The chemical problem at this site was to cover a helical surface of mixed character, where leucine, valine and alanine lay among charged and polar side chains, while finding hydrogen-bonding partners for a nearby helix and loop. The target was the bis(5-adenosyl)-triphosphatase-like protein of Cyclospora cayetanensis, and the binder was a 63-residue minibinder. All structures and binding outcomes were computed, and none was tested experimentally.

Target sequence: MKQSILNHLSRWLCTSAPQEDFMFGPWKIPAREVFFMSPLSYATVNLKPVLPGHTLVIPRRNVEKLSELTSEEIADLFTAVQSVGELVRRMHNRQGLTVSVQDGAEAGQTVPHVHVHVLPRSSSDFKRNDEVYEAIDATDMNRESHSGPDCEERPPRTSEEMAQEADALRVFGQKLILENAATLDAP

Starting binder: MLTLEEYYEMLDLLEKIAKKPSPDIYERTKAFKAEIEKVEDEAEAKKRISAFLAEMIDELQAQ

Computed backbone of the complex, before any changes:
Amino acid sequence: MKQSILNHLSRWLCTSAPQEDFMFGPWKIPAREVFFMSPLSYATVNLKPVLPGHTLVIPRRNVEKLSELTSEEIADLFTAVQSVGELVRRMHNRQGLTVSVQDGAEAGQTVPHVHVHVLPRSSSDFKRNDEVYEAIDATDMNRESHSGPDCEERPPRTSEEMAQEADALRVFGQKLILENAATLDAP
Amino acid sequence: MLTLEEYYEMLDLLEKIAKKPSPDIYERTKAFKAEIEKVEDEAEAKKRISAFLAEMIDELQAQ
């Protein structure tokens, strides 16, 4: 992992659940589901993940479109995406990453708040690579099963399951932090 | 998700990185490792290790 990413993750990873809930459009994200908090962004686990490790990175300010973000917010958001991406990719032992933004209702945005989908990927997790985008659309739009010929409806996860995943991400991130610190202090 | 063995590896890492800059955290980590070996329930051990690690990492970052 690149040292700058490790340094950023070390600085902003939550070591325990945050002290307060966050907003995602009109919805409240329980603090227990948040595992990463940069100065202008946060990351949360997904109610209906399309793949293991499917997470969201969200600017703290409630803005609907990418064009409404300041340069500082864009930089903070995508630096957080970079760190969160490395975290989930390593936790799930995956080689690839899908990063996706549905900017506007016309692109499938159903919650009117900028959010970046971050998914760890392997070479055969879907039959066709583009099926991941259809699955994201289905989850974001109506909380139904992802689209596809033999798509099976999936129930949303429980609050406890989501909190357990966020805690697992925090603990795994702590491991990466400790490993990095040990490398820096080696004689 | 993480195994108990992985949690113990994290305690070893914490002990190593704390030795020079944080003698207090170093000694507390050694004492915690000795006490946690006595806990037979795996889920309880993981819970206690997780809480201890979060506290110590917060203290290290506050220095």

Initially, the binder's first helix lay along the target helix from Val171 to Ala182, while its third helix reached target Thr15 and Ser10. Substitutions were all in the binder. Each variant was built from and compared with the template, the best design at that point.

With M10L, K16P, A54S and I57L, predicted affinity fell sharply. Binder Met10 had rested against target Val171, Gln174, Lys175 and Leu178, and binder Ile57 against Thr15, Gln174 and Leu178. No reliable complex was obtained. These contacts may have suffered, or proline may have disrupted the first helix.

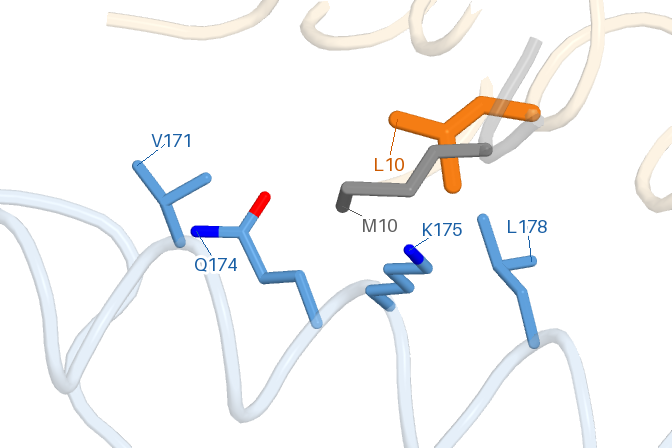
M10L beside target Val171, Gln174, Lys175 and Leu178, with the old side chain gray, the new one orange and target residues blue. These views use one predicted model apiece and draw its polar contacts as dashes; the text counts only contacts that most of the models share.

Modelling suggested that Y7F, L13V, S50F and D58E greatly hindered recognition. Binder Tyr7 had contacted target Val171, binder Leu13 had covered Leu178 and Glu179, and binder Asp58 had hydrogen-bonded to Thr15. Phenylalanine added bulk where Ser50 had only grazed the target, but the uncertain pose implicated no single substitution.

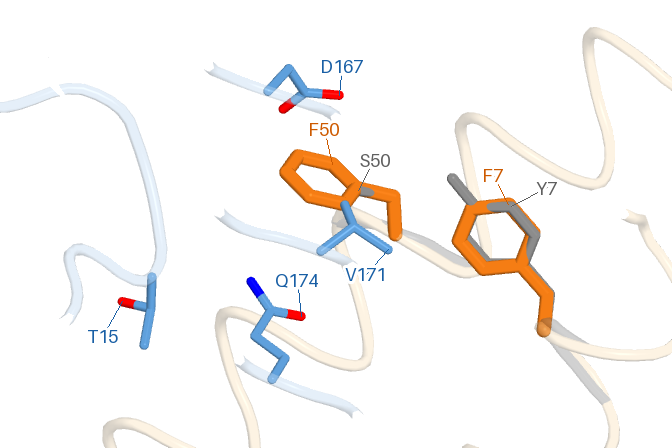
S50F and Y7F, laid onto the template's pose, near target Thr15, Asp167, Val171 and Gln174.

For L13E, I25M, A34E and A54S, the computed verdict was a loss, again without a dependable pose. Binder positions 25 and 34 had made no steady target contact. Glutamate at 13 would put a negative charge beside target Leu178 and Glu179, a plausible but unisolated cause.

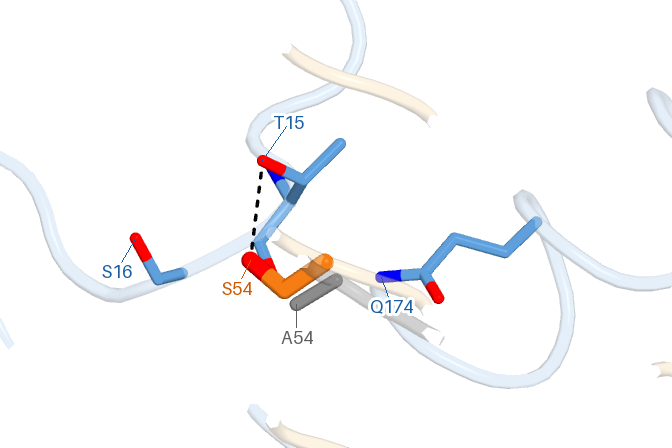
A54S near target Thr15, Ser16 and Gln174.

D58Y was predicted to be a neutral change. The binder's aspartate had hydrogen-bonded to target Thr15, whereas tyrosine found no steady partner, and contacts from binder Met1 and Ile57 also lapsed. The hydrogen bond therefore appeared dispensable.

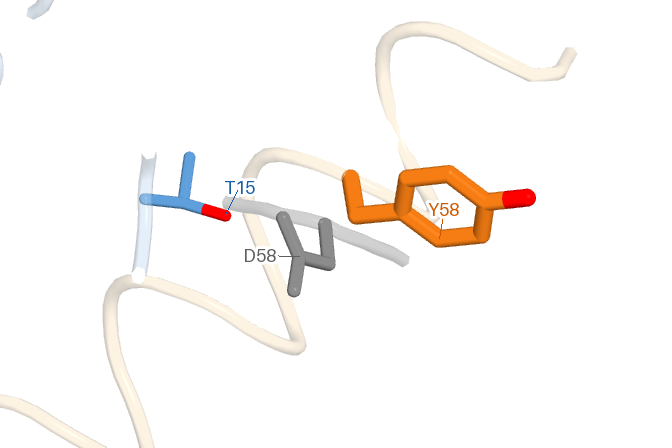
D58Y beside target Thr15.

The L53W variant was predicted to bind far more loosely than the template. Binder Leu53, in the third helix, had only brushed target Gln174 and Leu178. With tryptophan the complex could not be placed reliably, suggesting that this light contact did not signal room for a large ring.

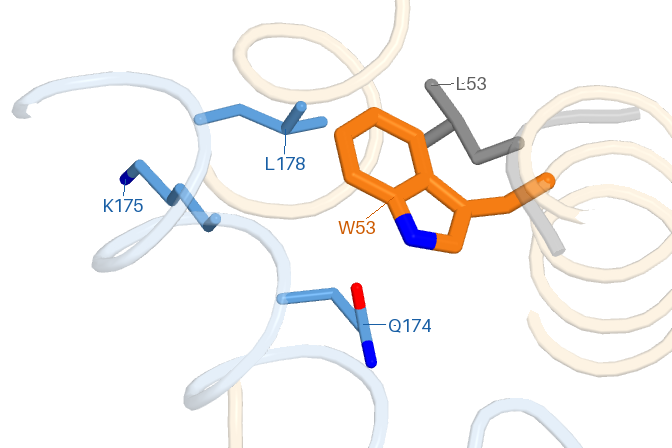
L53W near target Gln174, Lys175 and Leu178.

Once M10L was made alone, binding was expected to decrease greatly, and no trustworthy pose remained. Leucine is also hydrophobic, but it is shorter and branched, and probably could not follow the binder's methionine along target Val171, Gln174, Lys175 and Leu178. This substitution could by itself have accounted for the first variant's loss.

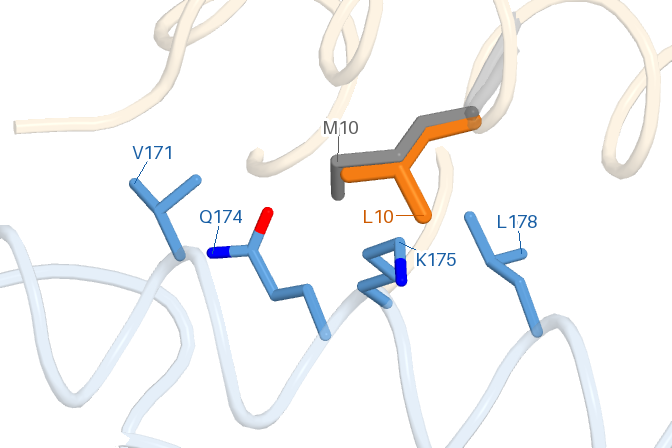
M10L, laid onto the template's pose, beside target Val171, Gln174, Lys175 and Leu178.

With A54Q, predicted affinity stayed about level. The glutamine kept the binder alanine's contact with target Thr15 and reached Ser16, while binder Leu14 lost Leu178 and binder Ile57 lost Thr15. These changes may have offset one another.

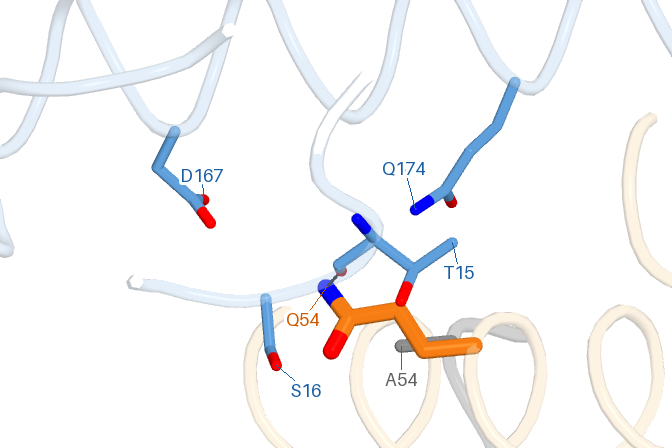
A54Q near target Thr15, Ser16, Asp167 and Gln174.

Modelling suggested that A54R hindered recognition. The binder's alanine had sat against target Thr15, and arginine gave no settled pose. Since glutamine had been tolerated, the likely difficulty was arginine's still greater length or its charge.

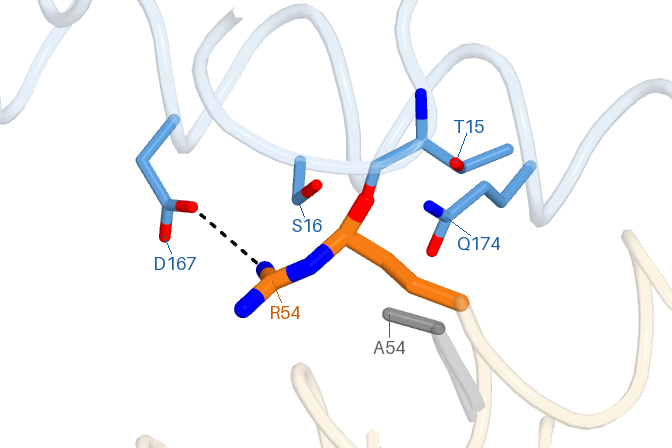
A54R near target Thr15, Ser16, Asp167 and Gln174.

L53F returned a predicted loss, smaller than that of tryptophan. The binder leucine's light contact with target Gln174 and Leu178 again gave way to an uncertain complex, consistent with crowding that grew with ring size.

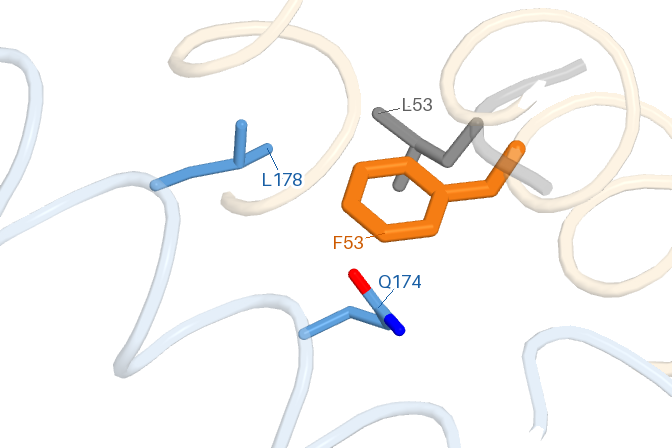
L53F beside target Gln174 and Leu178.

P23E was predicted to give a better binder, and it became the template. Neither residue at this position in the binder's second helix touched the target steadily, and binder Met1 lost its contact with Ala168. The contacts did not explain the gain.

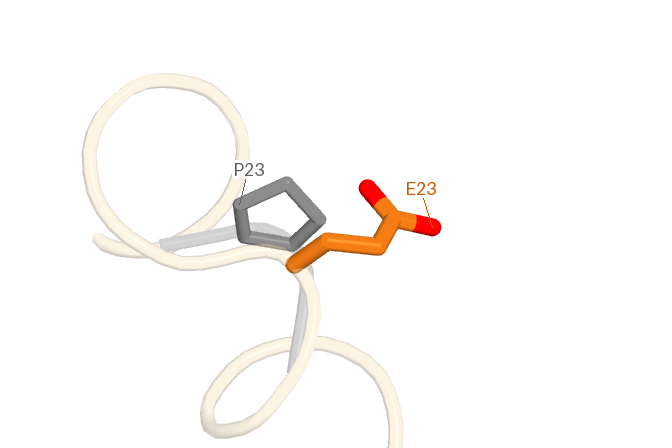
P23E, with no target residue close enough to be drawn.

The Q61R variant was predicted to bind far more tightly than the template, and replaced it. Near the end of the binder's third helix, glutamine had hydrogen-bonded to the backbone and side chain of target Ser10. Arginine instead engaged the backbones of target Ser10 and Leu13. Its long reach and positively charged donor group probably suited the carbonyl oxygens where that target helix gave way to a loop.

Elsewhere, binder Ser50 gained a backbone hydrogen bond to target Gln174, binder Ile57 reached Ile177 and binder Met1 regained Ala168. Binder Leu2 and Met10 lost contact with Val171.

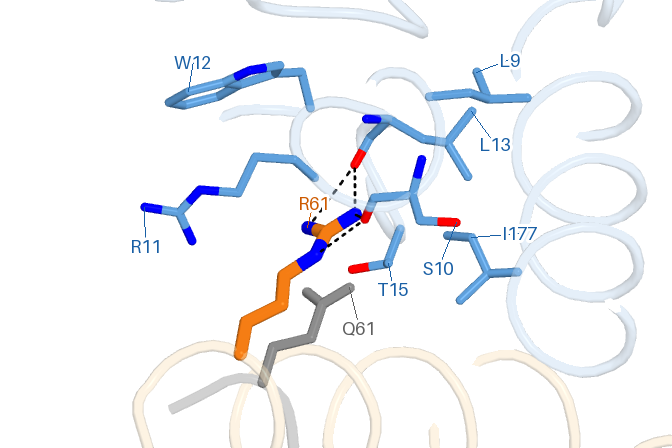
Q61R among target Leu9, Ser10, Arg11, Trp12, Leu13, Thr15 and Ile177.

Once L2A, M10L, L13F and A54N were combined, binding was expected to drop steeply, and the pose became unreliable. Alanine shortened binder Leu2, which had covered target Phe172 and Lys175, and phenylalanine added bulk near Leu178 and Glu179. M10L, already damaging alone, may have been sufficient.

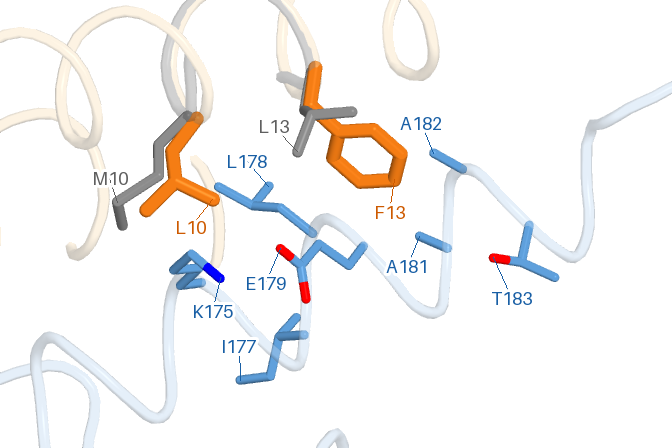
L13F and M10L, laid onto the template's pose, near target Lys175, Leu178, Glu179 and Ala182.

With E6D, Y8F, E23P and L53N, predicted affinity increased, and all were carried into the next template. Binder Asn53 hydrogen-bonded to target Gln174, which leucine had only skimmed, while binder Leu2 and Ser50 gained contact with Val171 and Met1 lost Ala168. The new residues at 6, 8 and 23 had no steady target contact. A compact amide pairing with Gln174 offered an explanation that also fitted the poor showing of aromatic rings at 53, although no variant isolated it. The return of Pro23 showed that the earlier glutamate was not essential.

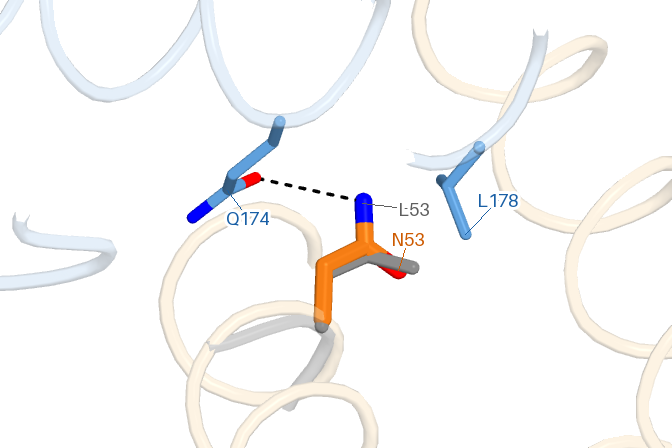
L53N beside target Gln174 and Leu178.

Modelling suggested that M10Q greatly hindered recognition. The binder's glutamine still touched target Lys175 and Leu178 but no longer Gln174, and the hydrogen bond from binder Asn53 disappeared. A new contact between binder Met1 and target Met91 did not compensate. Taken with M10L, this implied that position 10 needed both methionine's flexible reach and its nonpolar character.

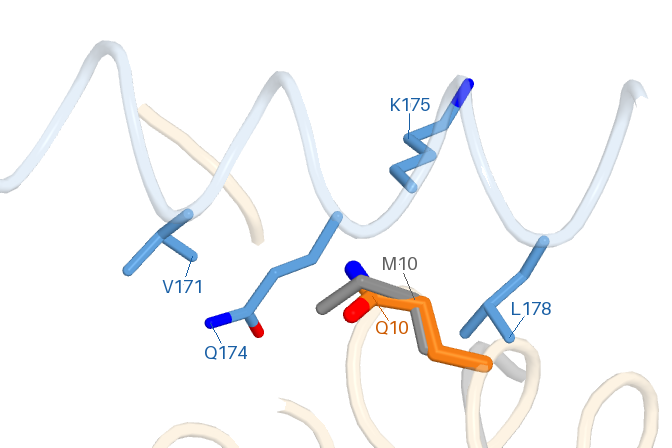
M10Q beside target Val171, Gln174, Lys175 and Leu178.

For L2T, I17V, A54V and D58L, the computed verdict was a large loss. Binder Thr2 kept target Val171 but gave up Phe172 and Lys175. Binder Val17 added Leu178, Val54 added Ser16, and Leu58 lay against Thr15 without a hydrogen bond. Binder Asp6 and Glu9 formed salt bridges with Lys175, and Tyr7 hydrogen-bonded to Asp167. However, binder Met10 left Leu178, and Ser50 lost both Val171 and Gln174. The new, probably exposed polar pairs seemed a poor exchange for that central packing.

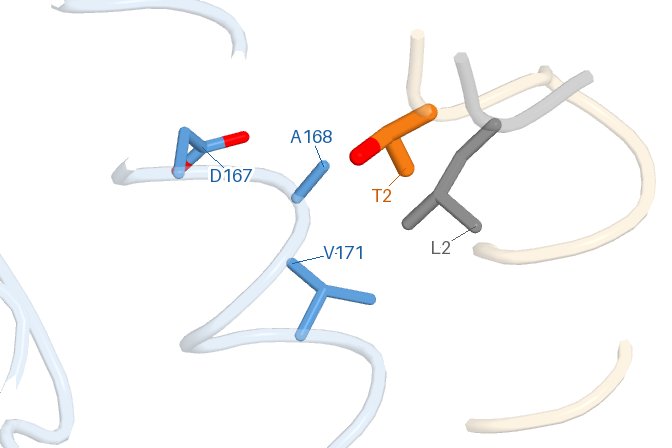
L2T, with the old binder laid onto the new pose, near target Asp167, Ala168 and Val171.

A54H was predicted to give a much poorer binder, with no convincing pose. A rigid ring probably fitted badly against target Thr15, where the binder's small alanine and, earlier, a flexible neutral glutamine had been accommodated.

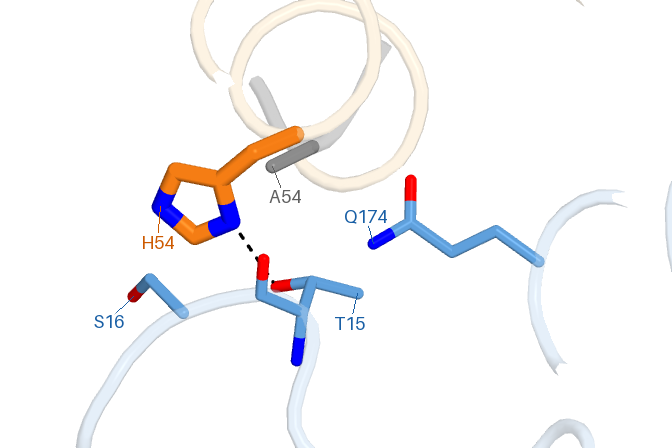
A54H near target Thr15, Ser16 and Gln174.

The variant with L13K, P21A, K46M and R61Q was predicted to bind more loosely than the template. Binder Lys13 retained target Leu178 and Glu179 and added Ala182, binder Ile17 reached Leu178, and positions 21 and 46 stayed off the interface. Binder Gln61 returned to bonding with target Ser10 alone, and binder Asn53 lost its bond to Gln174. Removal of the arginine was the likeliest cause, given its earlier effect alone.

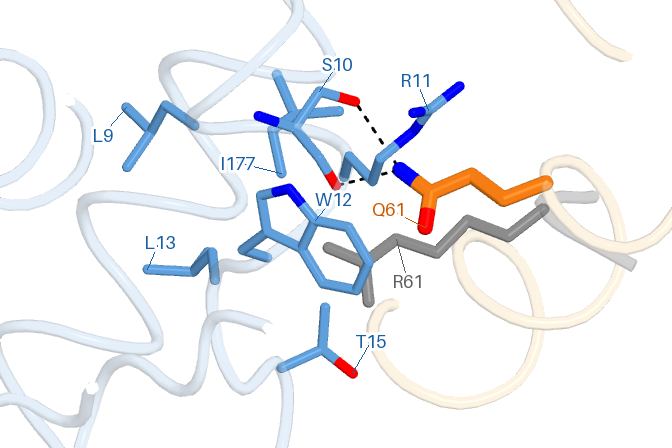
R61Q among target Leu9, Ser10, Arg11, Trp12, Leu13, Thr15 and Ile177.

The best design overall differed from the start by E6D, Y8F, L53N and Q61R. It was predicted to bind far better than the starting binder, through a confidently modelled interface.

Final binder: MLTLEDYFEMLDLLEKIAKKPSPDIYERTKAFKAEIEKVEDEAEAKKRISAFNAEMIDELRAQ

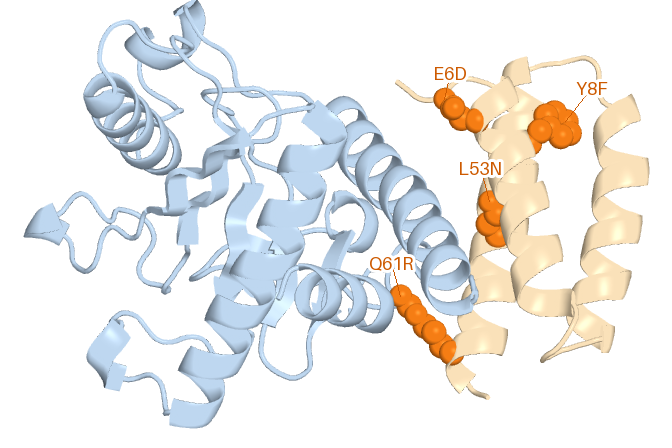
The final complex, with the target pale blue, the binder pale orange and side chains that differ from the start as orange spheres.

The predictions favored a nonpolar face against the target's Val171 to Ala182 helix, centred on methionine at binder position 10. Binder Leu2, Tyr7, Leu13, Leu14, Ile17 and Ile57 completed that face, although none was varied alone. At the polar edge, the predictions favored arginine at binder position 61 to reach the backbone of target Ser10 and Leu13. Less certainly, they favored asparagine at 53, which joined the backbone of binder Ser50 in bonding to target Gln174. Near target Thr15, binder position 54 accepted alanine or glutamine, and 58 accepted aspartate or tyrosine. The choices to avoid, by these predictions, were leucine or glutamine at 10, aromatic rings at 53, arginine or histidine at 54, and peripheral salt bridges gained at the expense of central packing.